# Reviewing edits to a minibinder against an Rrf2 family regulator

Target, an Rrf2 family transcriptional regulator from Bacillota (possibly one domain of it): MIHISNKARCGIRIMIYIALDAGTKTTVQDIYTKEDMSKRYLEQIFADLKKNNLVSSIKGKHGGYNITRPYNEITAYDIIVALEGEELTGDIDSKNKDLNQLLDNKLWQPLQSQIQDLLSAITLEALVNDYVGSQTNMFYI

Starting binder, 66 residues: PSEEEQYEIAIRKKEKTLARLEEEEKELKKSDSKESKAQLALVRSQMRPVRYILRFLRRQLRLARQ

In silico complex, binder last:
């Protein structure tokens, strides 16, 4: 159906971990201790988050990352697009251009719009606050 | 370190973070600039989860000491 990659799913978790550090830098090593992923994969995710202005790096070879915007101004959509690109639904190119345009107008663009609206309504602030409000989630902080 | 000691270390770390954020908030409130208001919103986003974490850790320390 709709596919959100492991990269994007991990990116959301990483943003929550950085947010919990509350302005203190977060390193790739810090995340590596919490996630079962390679350092190379994590570095790739951090690079994409930085490229899309969701985090900034602190100077130095092994410096860390901070979130630079208020958490209520960062959405799940922003994070997912940073790691997936803007088009979350796909269509297989075909020879029938009229049918493709009909399906884009009636199906794929309305679906994309609904996904964007839903993900844009979920802020990093809400995710972080809900996570820390649960006693069971405190074991991972 | 013991469970109690682990909670004490975590509490001290979060208390230091919160104290820094509270001082930053206090200074940012003194200015009306757009830059200060944006930074104030960021600092407040950071403070809320730290307060929740501290409440949880302090409760856990009290339970560990019983």
């Amino acid at each position: 159906m709709i596919h959100i990659s492991n990269k994007a799913r991990c990116g959301i978790r990483i943003m929550i971990y950085i947010a919990l550090d509350a302005g203190t830098k977060t390193t790739v090593q810090d995340i590596y201790t919490k996630e079962d992923m390679s350092k190379r994969y994590l570095e790739q995710i951090f690079a994409d988050l930085k490229k899309n202005n969701l985090v900034s790096s602190i100077k130095g070879k092994h410096g860390g990352y901070n979130i630079t915007r208020p958490y209520n101004e960062i959405t799940a959509y922003d994070i997912i697009v940073a790691l997936e690109g803007e088009e979350l639904t796909g269509d297989i190119d075909s020879k029938n251009k009229d049918l493709n345009q009909l399906l884009d107008n009636k199906l794929w663009q309305p679906l994309q719009s609904q996904i964007q609206d839903l993900l844009s309504a979920i802020t990093l602030e809400a995710l972080v606050n809900d996570y820390v409000g649960s006693q069971t989630n405190m074991f991972y902080i | 370190p013991s469970e109690e000691e682990q909670y004490e270390i975590a509490i001290r770390k979060k208390e230091k973070t919160l104290a820094r954020l509270e001082e930053e908030e206090k200074e940012l409130k003194k200015s009306d600039s757009k830059e200060s208001k944006a930074q104030l919103a960021l600092v407040r986003s950071q403070m809320r989860p730290v307060r929740y974490i501290l409440r949880f850790l302090r409760r856990q320390l009290r339970l560990a000491r019983q």

The site spans the target's A19–T24, I67–E73, the helical face from E125 to G133, and Q135–I141. The binder's helix 2 runs along it, from A41 and L42 near target P70 to F56 at target M138. From helix 1, binder K14 and R20 hydrogen-bond to the backbone of target L20 and A22, respectively.

All structures and edit effects here are inferred from computational prediction, not measured. Each candidate is made from, and compared with, the baseline, the best design so far. Edits always name binder residues.

## R48L

R48L, in helix 2, is predicted to be tolerated. Arginine forms a salt bridge with target E125, whereas leucine only grazes target N129. This charge pair appears dispensable, and the baseline is unchanged.

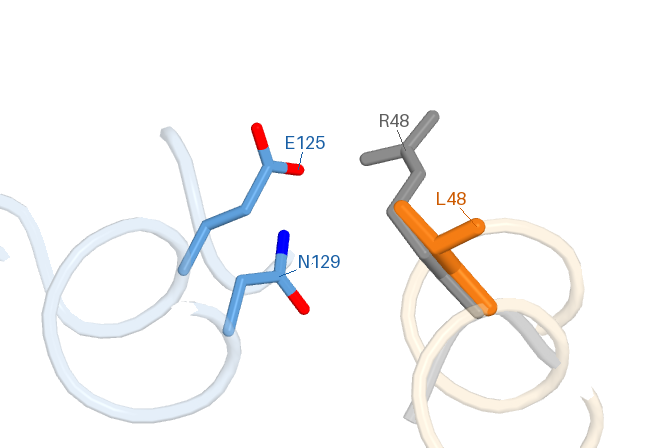
R48L beside target E125 and N129, with the old side chain gray, the new one orange and target residues blue. Only one of the repeated predictions is pictured each time, with dashes for its possible hydrogen bonds; only those that persist from model to model count as bonds in the text.

## S45T

With S45T, the modelled interface holds steady. Both side chains in this helix 2 position hydrogen-bond to the backbone of target Y71 and pack against that residue. Threonine's extra methyl group fits, and it adds contact with target E125, but without evident benefit. Serine stays.

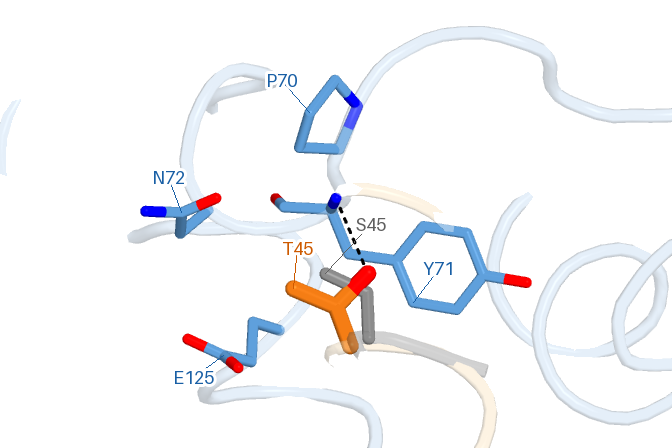
S45T with target P70, Y71, N72 and E125.

## Q46S

The predicted effect of Q46S is negative. Glutamine reaches from helix 2 to lie against target A22 and Y71, while the serine candidate cannot be placed reliably on the target. Serine is probably too short to fill this space, so Q46 remains.

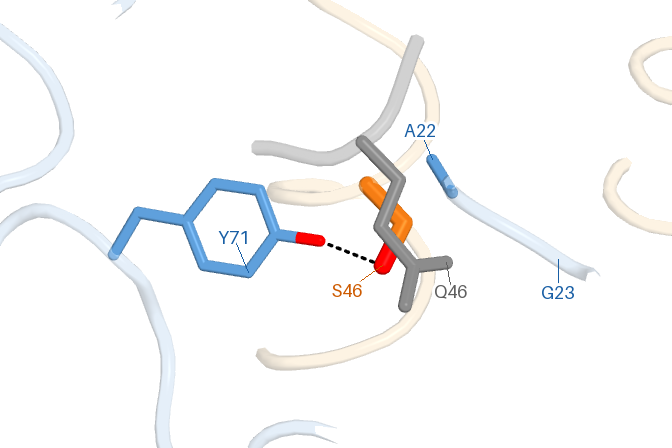
Q46S with target A22, G23 and Y71.

## R59L

R59L makes no appreciable difference to the modelled interface. Neither residue at this helix 2 position keeps contact with the target, although nearby binder F56 shifts from target M138 to F139. The edit is not kept.

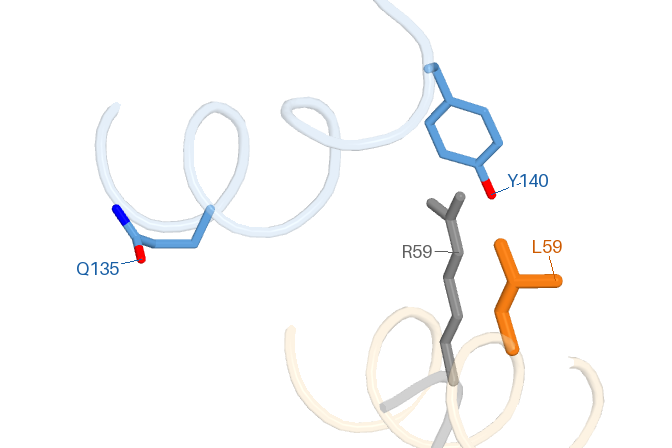
R59L near target Q135 and Y140.

## F56Q

The modelled interface improves with F56Q. Glutamine packs against target M138 from helix 2, as phenylalanine does, but its neighbours gain contacts. Binder L57 now meets M138, and binder Q60 hydrogen-bonds to the backbone of target T136 and M138. A slimmer, more flexible side chain may let this stretch of the target settle against the helix. This candidate becomes the baseline.

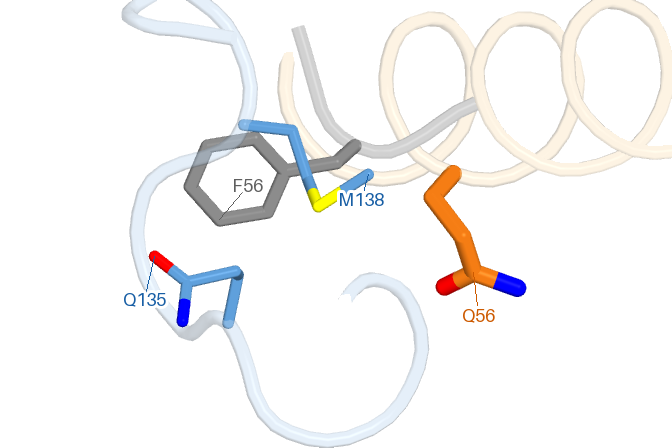
F56Q beside target Q135 and M138.

## L42Y

L42Y is predicted to be severely damaging. Leucine, in helix 2, rests against target T68, R69 and P70, and with tyrosine no dependable binding arrangement emerges. The long, rigid ring may not fit against this loop. The baseline keeps L42.

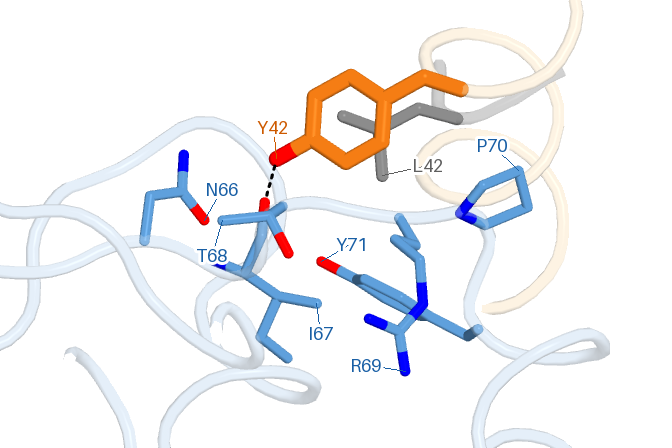
L42Y with the target segment from N66 to Y71.

## Q60L

With Q60L, the modelled interface deteriorates. Glutamine in helix 2 hydrogen-bonds to the backbone of target T136 and M138 and packs against M138. Leucine cannot make those side-chain bonds and only brushes M138.

Binder A10 also loses target F139 and binder Q56 loses M138, although binder K14 regains its bond to the backbone of target L20. The exposed backbone near M138 seems to need a polar partner, and Q60 stays.

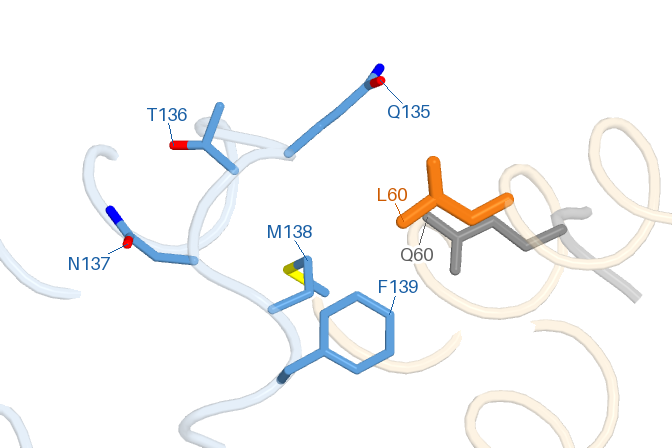
Q60L with the target segment from Q135 to F139.

## A41R

A41R is predicted to be advantageous. Alanine makes only marginal contact with target P70, whereas arginine extends from helix 2 to form a salt bridge with target E73. Either its charge or its greater reach could account for the gain. The baseline now carries F56Q/A41R.

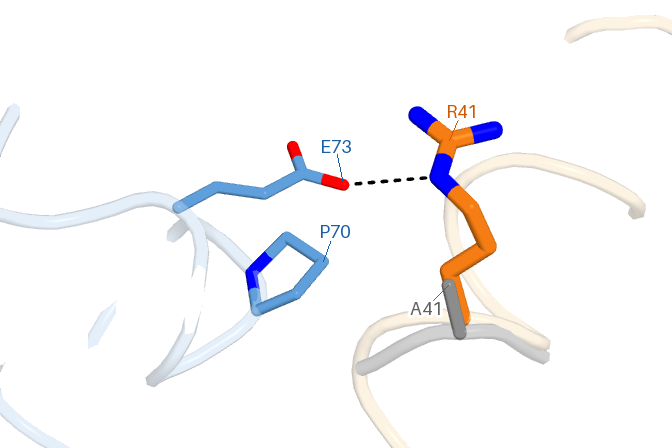
A41R beside target P70 and E73.

## L57F

For L57F, the predicted effect is negative. Phenylalanine keeps leucine's contact with target M138 and also reaches I141. However, binder Q6, Y7 and A10 all lose target F139, with Y7 moving to M138. Extra bulk on helix 2 appears to disturb the way helix 1 holds F139, so a local gain costs packing elsewhere. Leucine is retained.

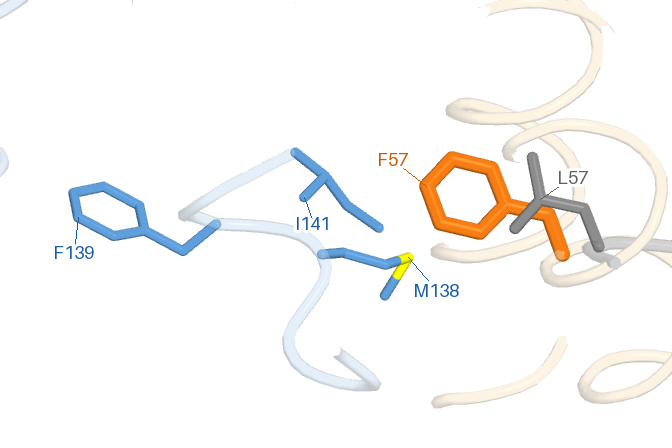
L57F with target M138, F139 and I141.

## L42A

The modelled interface deteriorates sharply with L42A. Leucine packs against target T68 and R69 in the baseline, and the alanine candidate finds no convincing placement. With both tyrosine and alanine heavily penalized, the loop seems to require a close match in size and shape. L42 stays.

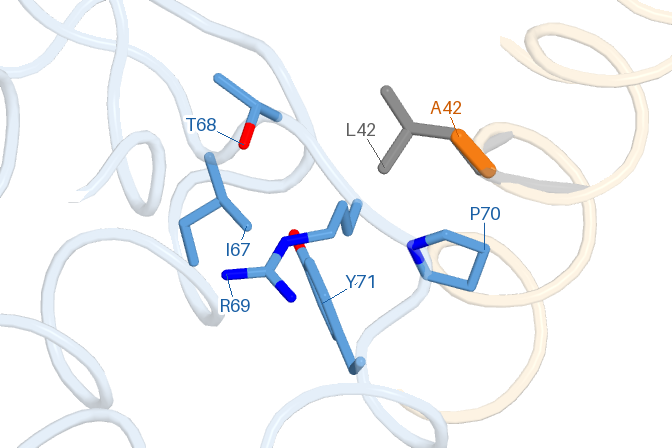
L42A, laid onto the earlier design's pose, with the target segment from I67 to Y71.

## Y52V

Y52V is predicted to be damaging. Tyrosine extends from helix 2 across target N129, V132 and G133, while valine reaches only V132. Binder A10 also loses target F139, binder P49 loses target Y71, and binder Q60 loses its bond to target T136. Valine may cover too little of the target helix, and its branching near the backbone is also less suited to a helix. The edit is dropped.

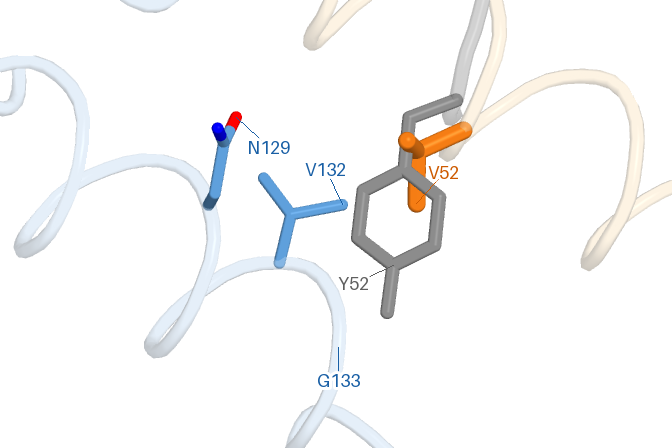
Y52V with target N129, V132 and G133.

## P49V

P49V has a positive predicted effect. Both residues pack against target Y71 and V128, so the changes in contact lie elsewhere. Binder K14 bonds to the backbone of target L20, binder S45 bonds to target E125, and binder Q56 gains target V132, while the bond from binder Q60 to target T136 is lost.

Valine restores the backbone NH that proline lacks, which may regularize helix 2 while keeping a compact nonpolar group on this patch. The baseline becomes F56Q/A41R/P49V.

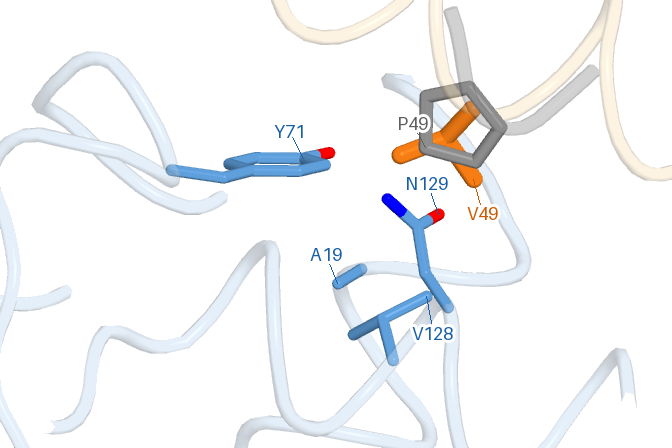
P49V with target A19, Y71, V128 and N129.

## Q6E

Q6E leaves the modelled interface much as it is. Glutamine and glutamate have similar shapes, and both pack from helix 1 against target F139. The added charge seems to matter little, and the edit is not adopted.

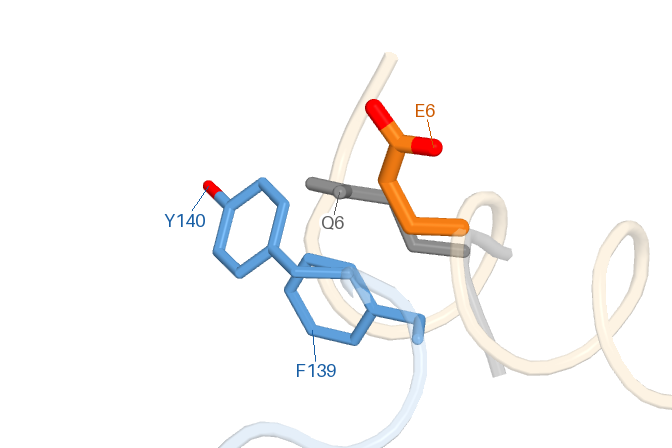
Q6E beside target F139 and Y140.

## R44Q

The predicted effect of R44Q is neutral. Neither side chain at this helix 2 position makes lasting contact with the target, consistent with an indifference to charge here. The baseline stands.

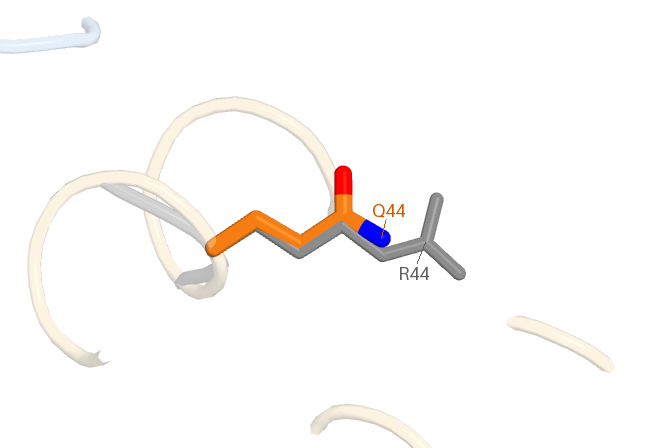
R44Q, with no target residue close enough to be drawn.

## L21N

L21N, in helix 1, is predicted to be tolerated. Leucine skims target A22, whereas asparagine hydrogen-bonds to its backbone, and binder I53 gains contact with target L20. Meanwhile, binder R20 loses its own bond to A22 and binder S45 loses its bond to target E125. The new bond looks more like an exchange than an addition, and L21 remains.

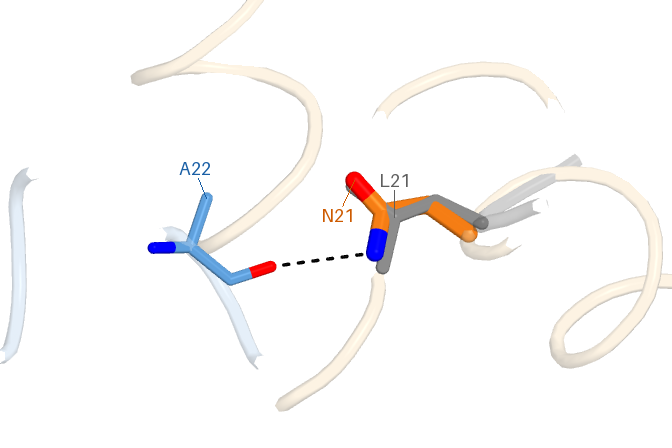
L21N beside target A22.

## Y7H

The modelled interface is essentially unchanged by Y7H. Histidine preserves the packing from helix 1 against target F139 but lacks tyrosine's bond to the backbone of target T136. Binder Q60 picks up a bond to that backbone and contacts target N137, while binder Q56 loses target M138. These shifts may offset one another. Tyrosine stays.

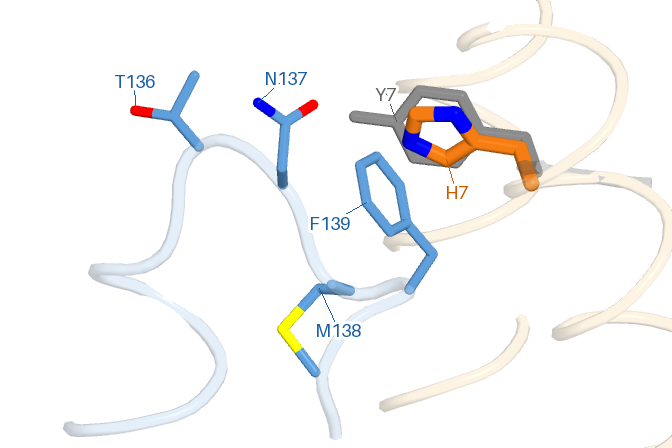
Y7H with target T136, N137, M138 and F139.

## Y52L

Y52L is neutral in the prediction. Leucine covers target N129 and V132, giving up tyrosine's contact with G133. Binder T17, R20 and L21 engage target G23, while R20 loses its bonds to target A22 and T24, and binder S45 loses its packing against target Y71.

Set beside valine, this suggests that an aromatic ring is optional, and that reaching N129 or suiting the helix matters more. The baseline keeps Y52.

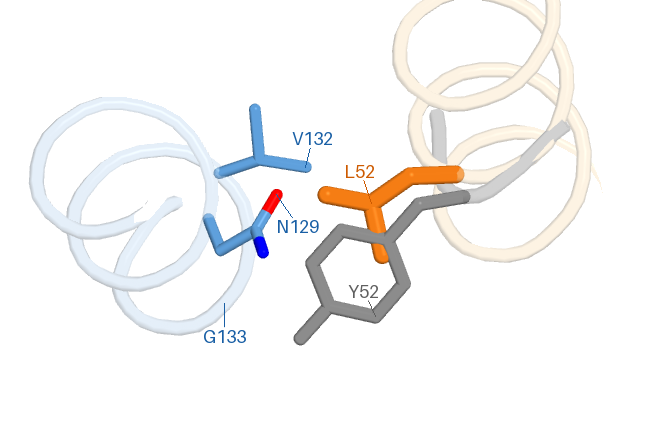
Y52L with target N129, V132 and G133.

## R41N

With R41N, the modelled interface neither improves nor deteriorates. Asparagine keeps arginine's packing against target P70 but has no salt bridge with target E73. That charge pair alone is therefore unlikely to explain arginine's advantage over alanine. Fuller contact with P70 may contribute, though the contacts do not settle the question. R41 is retained.

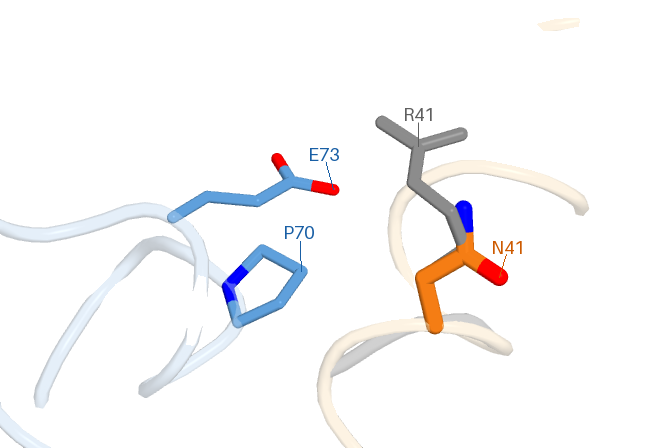
R41N beside target P70 and E73.

## The final design

The best design carries F56Q/A41R/P49V. Its modelled interface is greatly improved over the start and is predicted with confidence.

Final sequence: PSEEEQYEIAIRKKEKTLARLEEEEKELKKSDSKESKAQLRLVRSQMRVVRYILRQLRRQLRLARQ

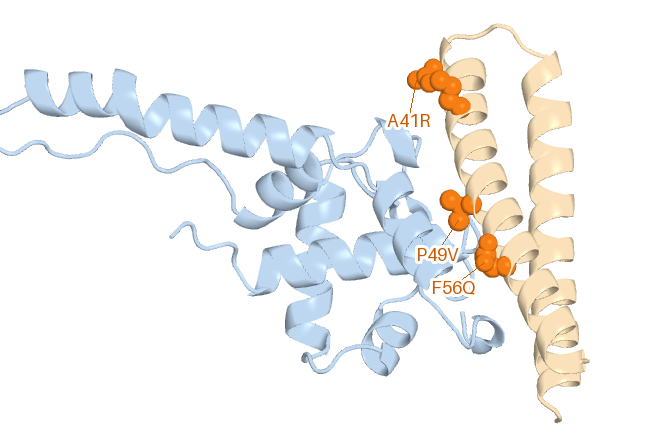
The final complex, with the target pale blue, the binder pale orange and the side chains that differ from the start shown as orange spheres.

## What this target wants from a binder

The predictions favor a helix fitted closely along the site. Against the target's T68–Y71 stretch, they call for leucine at binder position 42, where tyrosine and alanine are the most damaging edits. Position 41 does better with arginine or asparagine than with alanine. Position 45 accepts either small hydroxyl side chain, while position 46 seems to need glutamine's reach to target A22 and Y71.

In the middle, the predictions prefer valine to proline at binder position 49, against target Y71 and V128. Position 52 suits tyrosine or leucine, spanning target N129 and V132.

Around target M138, they favor glutamine at binder position 56, leucine at 57, and glutamine at 60 to bond with the exposed backbone. This combination leaves helix 1 packed against target F139.

The choices to avoid, on these predictions, are phenylalanine at binder positions 56 and 57, a nonpolar replacement at 60, serine at 46 and valine at 52. The salt bridges to target E73 and E125 can each be removed at little predicted cost, so close packing and backbone hydrogen bonds appear to deserve priority over charge pairing.